Scientist: A phenylalanine on a loop between helices stands out on this helix-turn-helix DNA-binding domain protein, with both chains of our antibody Fv gathered around it.

The target is: MTAETEASAYGRAYTRLLGELVEELRRSGNLGRPARRVANARIDGMRRGLLAILQADHFMTEDYAASVILTHAGSYCE

The starting design is: VH: EVQLVESGGGLVKPGGSLKLSCAASGFTSDFSLSSWVRQSPEKRLEWVAEVFDFGNIKYYPDTLTGRFTISRDNAKNTLYLEMTSLRSEDTAMYYCASYRSRRLYWGQGTLVTVSA VL: DIVMTQSPSSLAVSVGEKVTMSCRSSQSLFSSNTGRNDLAWFQQKPGQSPKMLIYWASTRQSGVPDRFTGSGSGTDFTLTISSVQAEDLAVYYCKQHKSNGTFGGGTKLEIK

Predicted starting complex, target first:
């Protein structure tokens, strides 16, 4: 696999997982306590996955990667 | 294949401003991280700014707060570093560097000298 | 900020000799999220820009000869050159990317 092909795969994985995170966030706003606990666990797992992609592919610091994810997720809320 | 060429360095007085450029070829901005790294006359290396993706997500070290601004013109495939309130300790060789898929590319550097 | 301390500041060896140099961080560089140490080694030959040799403490970048080995974890890291070649004349820097990205002061390798 070439570096260009590998970069595309990471970008697609990030975009897919980001979309799933945003959808889970939208759904969690109307849940009761038991269902919200499950949703929160899923949200945390997705966020950790997005962090891992950015840290592994670009050697980002964890703080910078977190701000990237927050910015990207925030753009969907507009 | 990937080439990075810095320009815009020169001699400037303390308190002055300067804008560096880094022209890139064989490189795309999507899902990429670009940075400026400087090397002092004492050969110390210091990261000074990063920008991710299409130039909308920027990151700076706490020690350089408010004086340096990184930006990217995607149409020209060019990275910029705008420096203001320059001090003698900002004298250095300034390199641009870009990460893509765990490969790191560097330019040749452009020299900035801050002297009265 | 995480302080990176390299030793020795310089050393001189003959071609074929083994070289070991040290990099120590003021805080652990281990990332629980990735399971990796956020430490890279860079080589800067005279008149050239730096290039990355090793990332994640021990992973060689593509095209880097097998004689370069990175090891260590947490706060203590080592770069070893098993049989030094003339073209290895350079300054070697470590850099952490756990928080704010900082470089060590470098180890200058000279060839006798």
């Amino acid at each position: 696999m070439t570096a260009e092909t590998e970069a595309s795969a990471y970008g697609r994985a990030y975009t897919r997982l980001l979309g799933e995170l945003v959808e889970e966030l939208r759904r969690s706003g109307n849940l009761g306590r038991p269902a919200r606990r499950v949703a929160n666990a899923r949200i945390d797992g997705m966020r950790r996955g997005l962090l891992a992609i950015l840290q592994a592919d670009h050697f980002m610091t964890e703080d910078y990667a977190a701000s990237v994810i927050l910015t990207h997720a925030g753009s969907y809320c507009e | 294949e990937v080439q990075l060429v810095e320009s815009g360095g020169g001699l400037v007085k303390p308190g002055g401003s300067l804008k560096l450029s880094c022209a890139a070829s064989g490189f795309t901005s999507d899902f990429s991280l670009s940075s400026w790294v400087r090397q002092s006359p004492e050969k110390r290396l210091e990261w000074v700014a990063e920008v991710f993706d299409f130039g909308n997500i920027k990151y700076y070290p706490d020690t350089l707060t408010g004086r340096f601004t990184i930006s990217r013109d995607n149409a020209k495939n060019t990275l910029y570093l705008e420096m203001t309130s320059l001090r003698s300790e900002d004298t250095a060789m300034y390199y641009c560097a870009s990460y893509r898929s765990r490969r790191l590319y560097w330019g040749q550097g452009t020299l900035v000298t801050v002297s009265a | 900020d995480i302080v990176m301390t390299q030793s020795p500041s310089s050393l001189a060896v003959s071609v074929g000799e083994k070289v070991t140099m040290s990099c120590r961080s003021s805080q652990s560089l281990f990332s629980s999220n990735t399971g990796r140490n956020d430490l890279a080694w860079f080589q800067q030959k005279p008149g050239q820009s730096p290039k990355m040799l090793i990332y994640w403490a021990s992973t060689r970048q593509s095209g880097v000869p097998d004689r370069f080995t990175g090891s260590g974890s947490g706060t203590d890291f080592t770069l070893t050159i098993s049989s030094v070649q003339a073209e290895d004349l350079a300054v070697y820097y470590c850099k952490q990317h756990k928080s704010n990205g900082t470089f060590g002061g470098g180890t200058k390798l000279e060839i006798k």

Colleague: That is Phe59. Numbering runs sequentially along each chain; HC and LC mark the antibody's heavy and light chains, and unmarked residues are the target's. Everything said about binding comes from computed structures, with nothing measured.

Scientist: One mutant takes HC serine 32 to glycine, HC phenylalanine 52 to tyrosine, HC arginine 102 to tryptophan and LC serine 99 to phenylalanine. The serines graze His58 and Thr61. HC Phe52 lies against Leu54, His58, Met60, Val68 and His72, while HC Arg102 salt-bridges Glu6 and hydrogen-bonds Tyr10 and Asp57.

Colleague: It is strongly disfavored, and the calculation finds no reliable binding arrangement. Losing the arginine's polar bonds or crowding the pocket with a hydroxyl could each contribute.

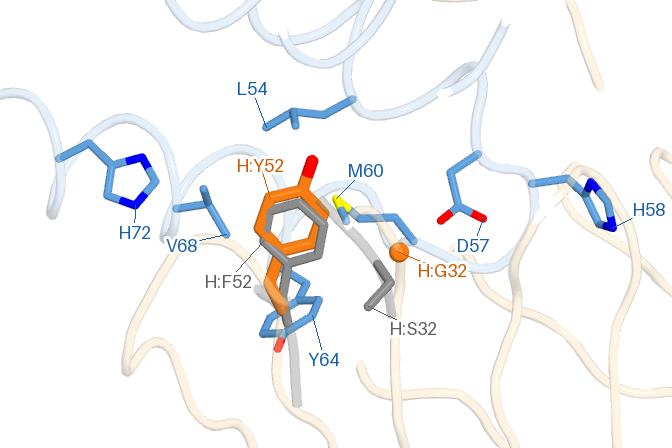
HC phenylalanine 52 to tyrosine and HC serine 32 to glycine near His58 and Met60, with old side chains gray, new ones orange and target residues blue. Here and below, any dashes link polar atoms that lie close in one sampled model; the discussion ignores those that don't recur across predictions.

Scientist: What about HC tyrosine 99 to glutamine with LC asparagine 33 to tyrosine? HC Tyr99 touches His58 and Phe59; LC Asn33 hydrogen-bonds Gln55 and the Arg48 backbone.

Colleague: The pair is predicted to strengthen binding, and both carry forward. HC Gln99 keeps Phe59 and hydrogen-bonds its backbone, while LC Tyr33 rests against Arg48, Leu51 and Glu62. Either could be responsible.

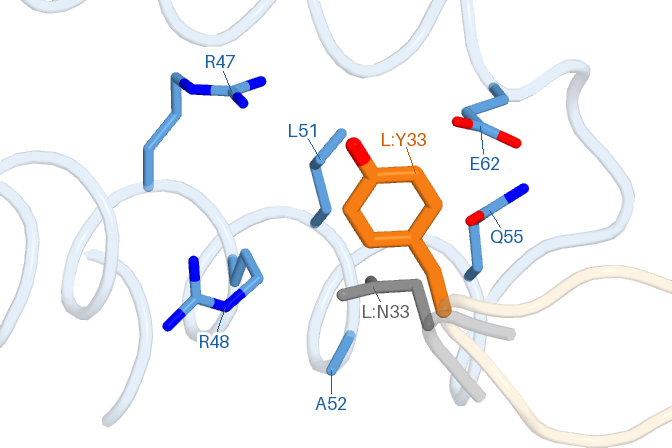
LC asparagine 33 to tyrosine near Arg48, Leu51 and Glu62.

Scientist: And HC phenylalanine 52 to serine, in that pocket, with LC threonine 34 to glutamine, which touches Gln55?

Colleague: Predicted binding weakens sharply. LC Gln34 gains a hydrogen bond to Gln55, but HC Ser52 reaches only Tyr64. Emptying a largely nonpolar pocket probably outweighs the new bond.

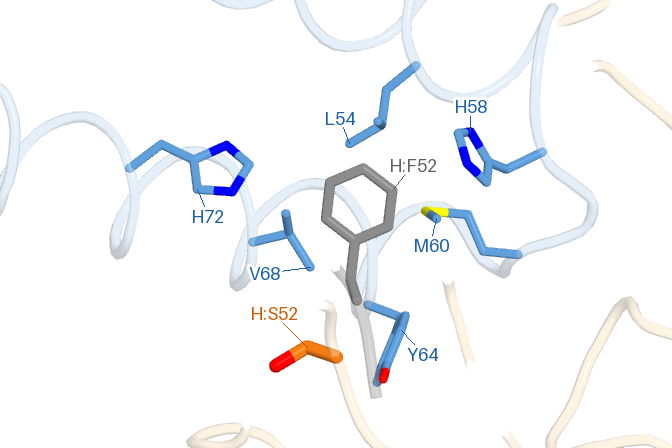
HC phenylalanine 52 to serine among Leu54, Met60 and Val68.

Scientist: Take HC isoleucine 57 to valine and HC glutamine 99 to tyrosine. The isoleucine covers Tyr64, Val68, Thr71 and His72; the glutamine bonds to Phe59's backbone.

Colleague: The calculation disfavors it. The shorter valine misses His72 and the tyrosine gives up the backbone bond, so both are plausible causes.

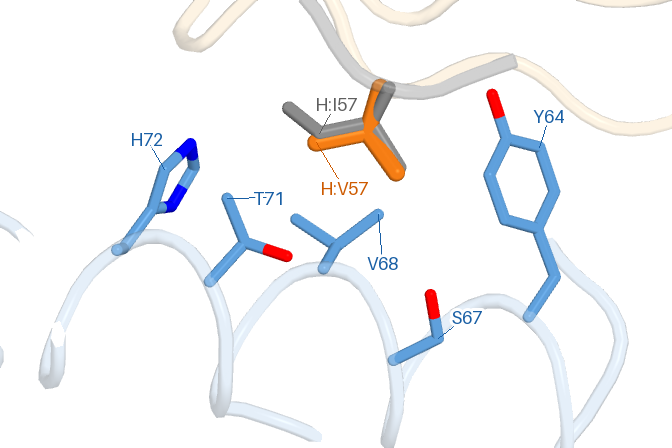
HC isoleucine 57 to valine beside Val68, Thr71 and His72.

Scientist: Another combines HC leucine 33 to lysine, HC isoleucine 57 to leucine, LC tyrosine 55 to tryptophan and LC serine 99 to arginine. HC Leu33 meets His58, Met60 and Tyr64, HC Ile57 lies along the Val68 helix, LC Tyr55 touches Phe59, and LC Ser99 skims Thr61.

Colleague: That is heavily disfavored, with no dependable model of the complex. Burying lysine's charge against Met60 may be costly, though nothing isolates it.

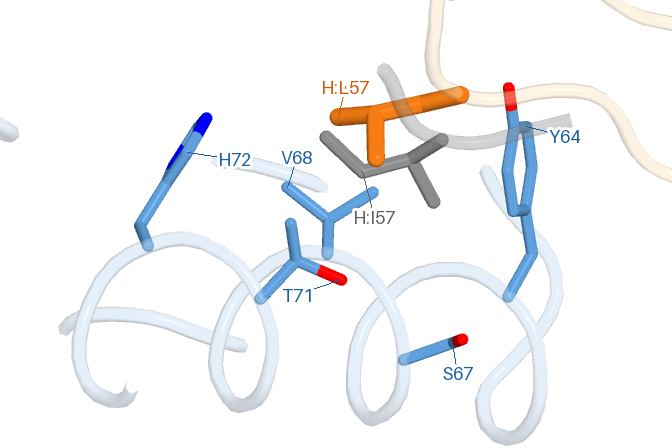
HC isoleucine 57 to leucine near Tyr64 and Val68.

Scientist: How about HC phenylalanine 52 to methionine, over Met60 and Val68, with HC arginine 103 to lysine, which contacts Ala3?

Colleague: Predicted binding is essentially unchanged. The lysine has no lasting contact, and methionine retains His58, Tyr64 and Val68. A long, flexible nonpolar chain seems able to replace the ring.

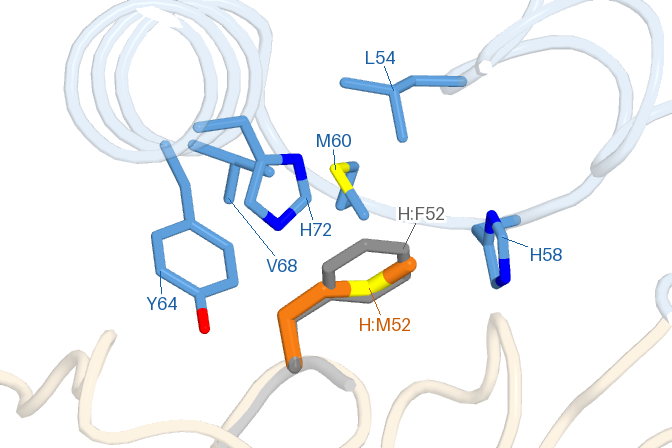
HC phenylalanine 52 to methionine near His58, Tyr64 and Val68.

Scientist: HC phenylalanine 31 to valine, alone? The ring touches Tyr10, Gly11, Tyr14, Leu54, Asp57 and His58.

Colleague: This is predicted to weaken binding. Only the backbone hydrogen bond to His58 survives. Valine is nonpolar too, but apparently too short to bridge the Tyr10 and Leu54 helices.

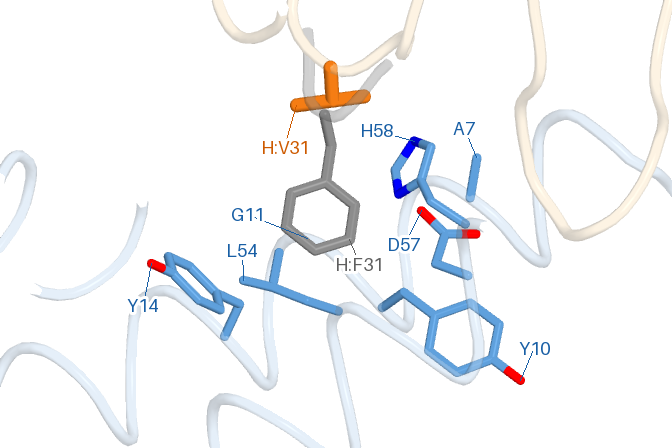
HC phenylalanine 31 to valine near Tyr10, Tyr14 and Leu54.

Scientist: And HC phenylalanine 27 to leucine, where the ring has no consistent target contact?

Colleague: The calculation is indifferent. Leucine just brushes Glu4, so there is probably little to gain or lose.

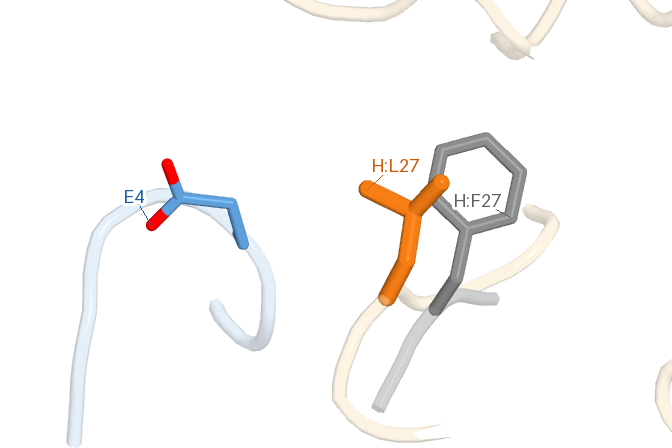
HC phenylalanine 27 to leucine near Glu4.

Scientist: LC histidine 97 to tyrosine? The histidine sits against Phe59 and Met60.

Colleague: It comes out about level. Tyrosine keeps Phe59 but loses Met60. LC Ser31 gains hydrogen bonds to Gln55 and Glu62, perhaps offset by LC Asp38 approaching the similarly charged Glu62.

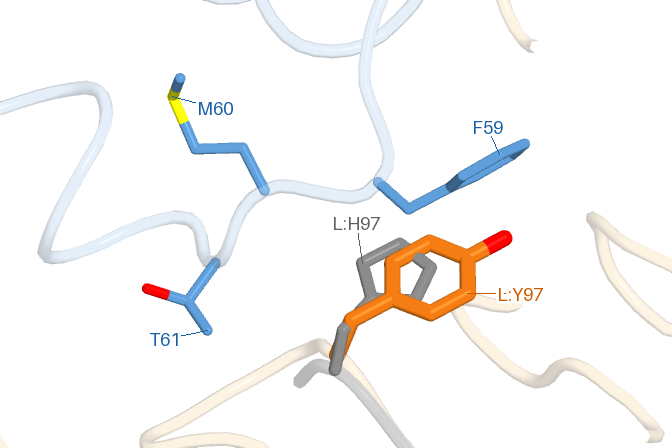
LC histidine 97 to tyrosine beside Phe59 and Met60.

Scientist: What does HC glutamate 50 to lysine do? The glutamate only grazes Phe59 and Tyr64.

Colleague: The charge reversal is disfavored. Lysine leans on Tyr64, but HC Leu33 loses Met60, and HC Gln99 and HC Arg102 lose bonds to the Phe59 and Ala56 backbones. The cost seems to arise through its neighbors.

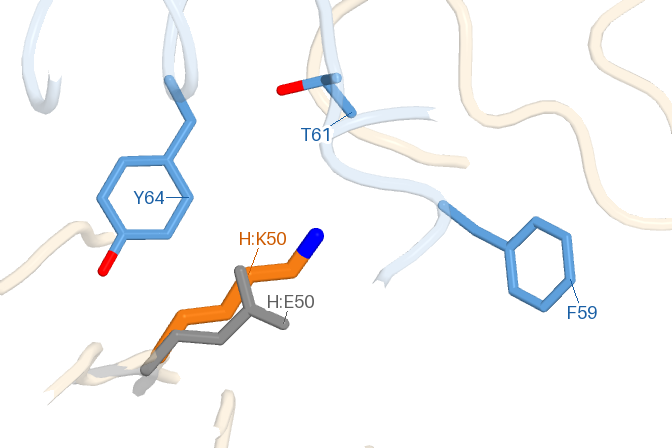
HC glutamate 50 to lysine near Phe59 and Tyr64.

Scientist: Consider HC glutamine 99 to tyrosine with HC arginine 100 to phenylalanine. The glutamine bonds to Phe59's backbone; the arginine salt-bridges Glu4 and touches Ala7.

Colleague: Weaker binding is predicted. The phenylalanine contacts Ala3, Glu4 and Ala7, but the salt bridge and the glutamine's bond are gone. Both mutants restoring HC Tyr99 fall behind, which suggests glutamine suits the position, though neither isolates it.

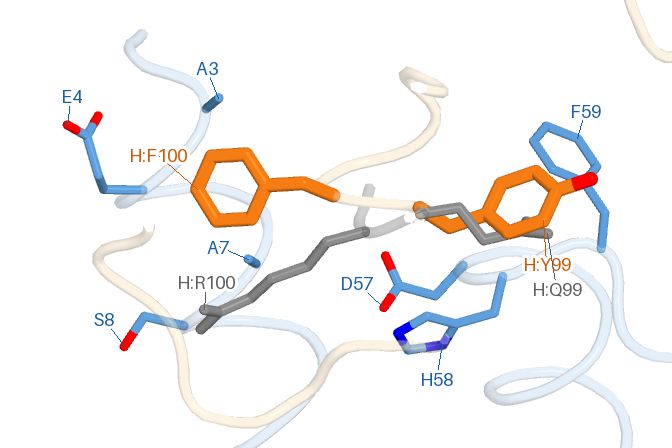
HC arginine 100 to phenylalanine and HC glutamine 99 to tyrosine near Glu4, Ala7 and Phe59.

Scientist: HC tyrosine 59 to lysine, where the ring rests on Tyr64?

Colleague: The prediction hardly moves. Lysine also lies against Tyr64, its carbon chain presumably standing in for the ring.

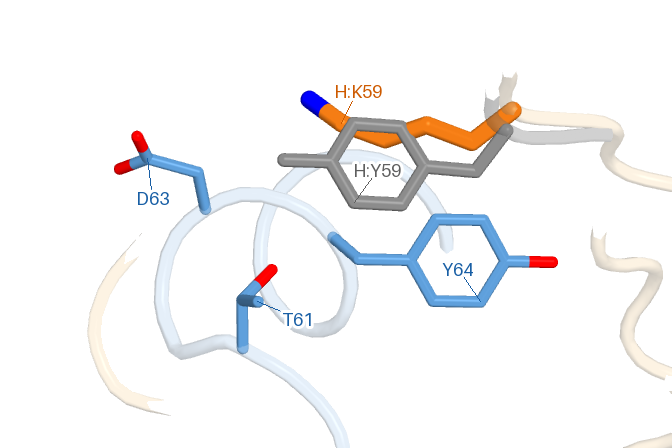
HC tyrosine 59 to lysine near Asp63 and Tyr64.

Scientist: Now HC phenylalanine 52 to alanine with HC serine 101 to threonine. The ring occupies the Met60 and Val68 pocket; the serine touches Ala3 and bonds through its backbone to Asp57.

Colleague: The calculation strongly disfavors this mutant. Threonine keeps the Asp57 bonds and meets Glu6 and Ala7, whereas alanine retains only a backbone bond to Tyr64. The vacated pocket is the likelier cause.

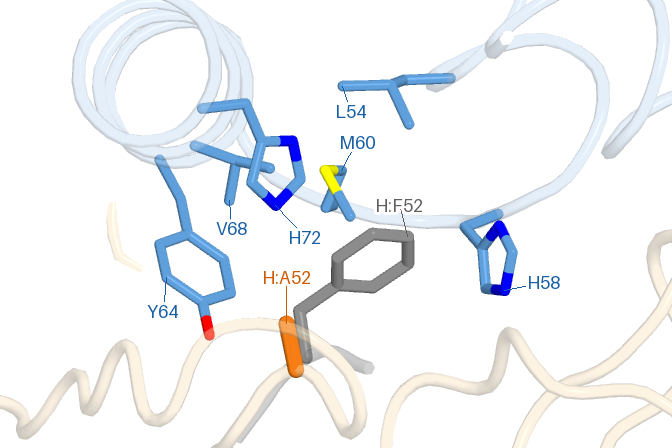
HC phenylalanine 52 to alanine among Leu54, Met60 and Val68.

Scientist: What of HC leucine 33 to isoleucine, LC tyrosine 33 to methionine, LC histidine 97 to isoleucine and LC lysine 98 to glutamine? Respectively, the old residues touch His58, Met60 and Tyr64; Arg48, Leu51 and Glu62; Phe59 and Met60; and, faintly, Thr61 and Glu62.

Colleague: Together they leave predicted binding much the same. Both isoleucines keep Met60, though HC Ile33 loses Tyr64 and LC Met33 holds only Arg48. The contacts don't explain why those losses are tolerated.

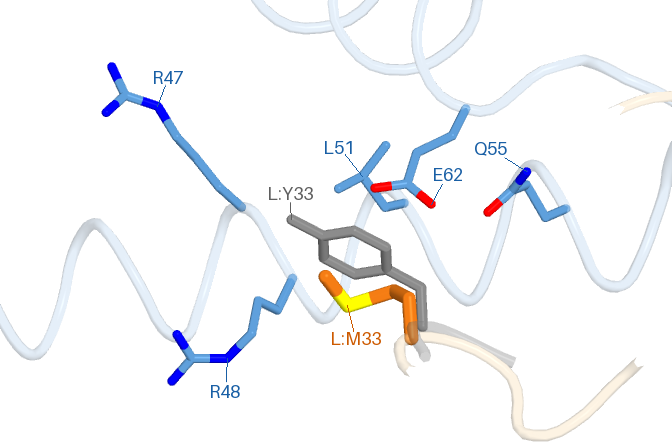
LC tyrosine 33 to methionine near Arg48 and Leu51.

Scientist: HC lysine 58 to arginine, which just skims Tyr64?

Colleague: It is neither favored nor disfavored. Arginine keeps the charge and the same glancing contact, which likely explains that.

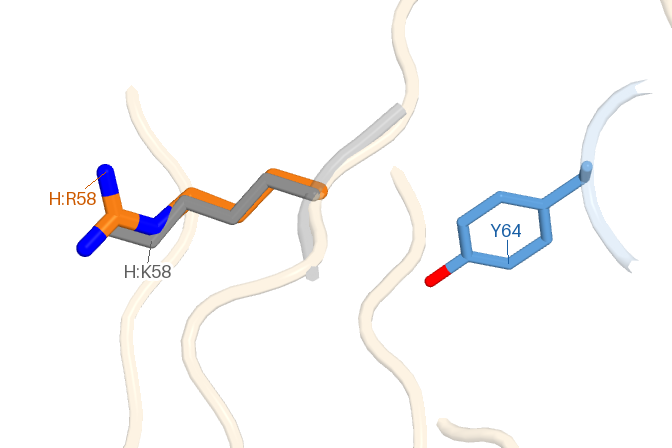
HC lysine 58 to arginine near Tyr64.

Scientist: And LC tyrosine 33 to glutamine, replacing the ring against Arg48, Leu51 and Glu62?

Colleague: This substitution is predicted to strengthen binding and joins the best design so far. Glutamine hydrogen-bonds Arg48's side chain and backbone while keeping Leu51 and Glu62. It appears to combine asparagine's polarity with tyrosine's reach.

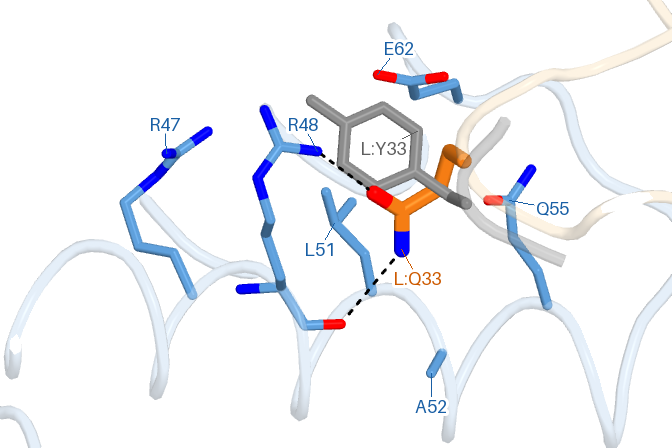
LC tyrosine 33 to glutamine near Arg48, Leu51 and Glu62.

Scientist: Take HC phenylalanine 52 to isoleucine, HC arginine 100 to asparagine, LC serine 31 to alanine and LC histidine 97 to leucine. The old residues respectively fill the Met60 pocket, salt-bridge Glu4, graze Glu62, and touch Phe59 and Met60.

Colleague: A large loss of binding is predicted. HC Ile52 reaches only Tyr64 and Val68, the salt bridge disappears, LC Ala31 touches nothing consistently, and LC Leu97 loses Met60. Branched isoleucine may fit worse than methionine, but the blame could be shared.

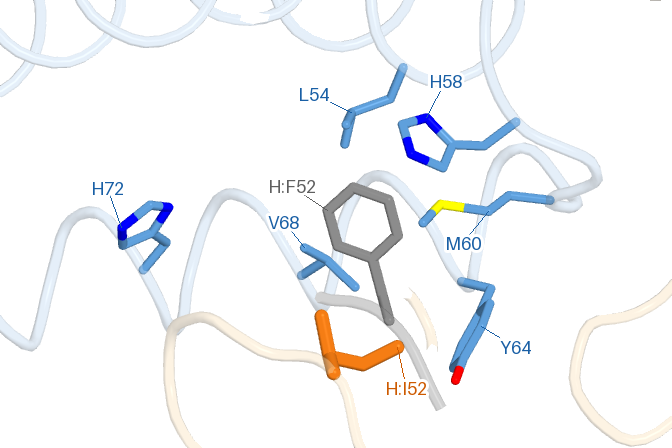
HC phenylalanine 52 to isoleucine near Met60, Tyr64 and Val68.

Scientist: What about HC threonine 28 to histidine, HC serine 32 to valine, HC phenylalanine 54 to proline and HC serine 101 to asparagine? In order, they brush Glu4, brush His58, lack any stable contact, and bond through the backbone to Asp57.

Colleague: The calculation favors the set, and all are kept. HC His28 bonds backbone to backbone with Glu4 and lies along Thr5, Glu6 and Ala7. HC Asn101 hydrogen-bonds Glu4, HC Pro54's backbone bonds to His72, and HC Val32 still only brushes His58. Engaging the target's N-terminus probably helps, though no single substitution can be credited.

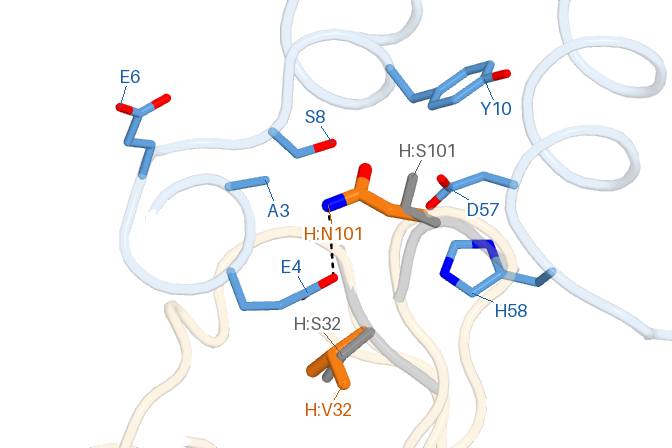
HC serine 101 to asparagine and HC serine 32 to valine near Glu4, Asp57 and His58.

Scientist: Which design comes out best overall?

Colleague: That one, strongly favored over the start and with a confidently modelled interface. It carries HC His28, HC Val32, HC Pro54, HC Gln99, HC Asn101 and LC Gln33.

Its sequence is: VH: EVQLVESGGGLVKPGGSLKLSCAASGFHSDFVLSSWVRQSPEKRLEWVAEVFDPGNIKYYPDTLTGRFTISRDNAKNTLYLEMTSLRSEDTAMYYCASQRNRRLYWGQGTLVTVSA VL: DIVMTQSPSSLAVSVGEKVTMSCRSSQSLFSSQTGRNDLAWFQQKPGQSPKMLIYWASTRQSGVPDRFTGSGSGTDFTLTISSVQAEDLAVYYCKQHKSNGTFGGGTKLEIK

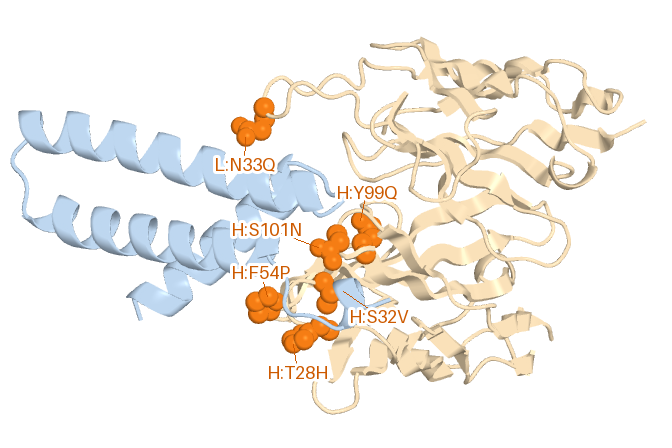
The whole final complex, with the target pale blue, the binder pale orange and side chains differing from the start as orange spheres.

Scientist: So what does this target want?

Colleague: The predictions favor large nonpolar side chains on either side of His58: phenylalanine at HC 31 toward Tyr10 and Tyr14, and phenylalanine or methionine at HC 52 toward Val68. HC Leu33 and HC Ile57 extend that surface, while LC Met52, LC Tyr55 and LC Trp56 cradle Phe59.

Around this core they favor polar partners: glutamine at LC 33 for Arg48 and, less certainly, glutamine at HC 99 for Phe59's backbone, HC Arg100 and HC Asn101 for Glu4, and HC Arg102 for Tyr10 and Asp57. HC 27, HC 58, HC 59 and LC 97 tolerate the substitutions tried singly. The calculations argue against shrinking HC 31, lysine at HC 50 and, from combined mutants only, small or branched residues at HC 52 and a buried charge at HC 33.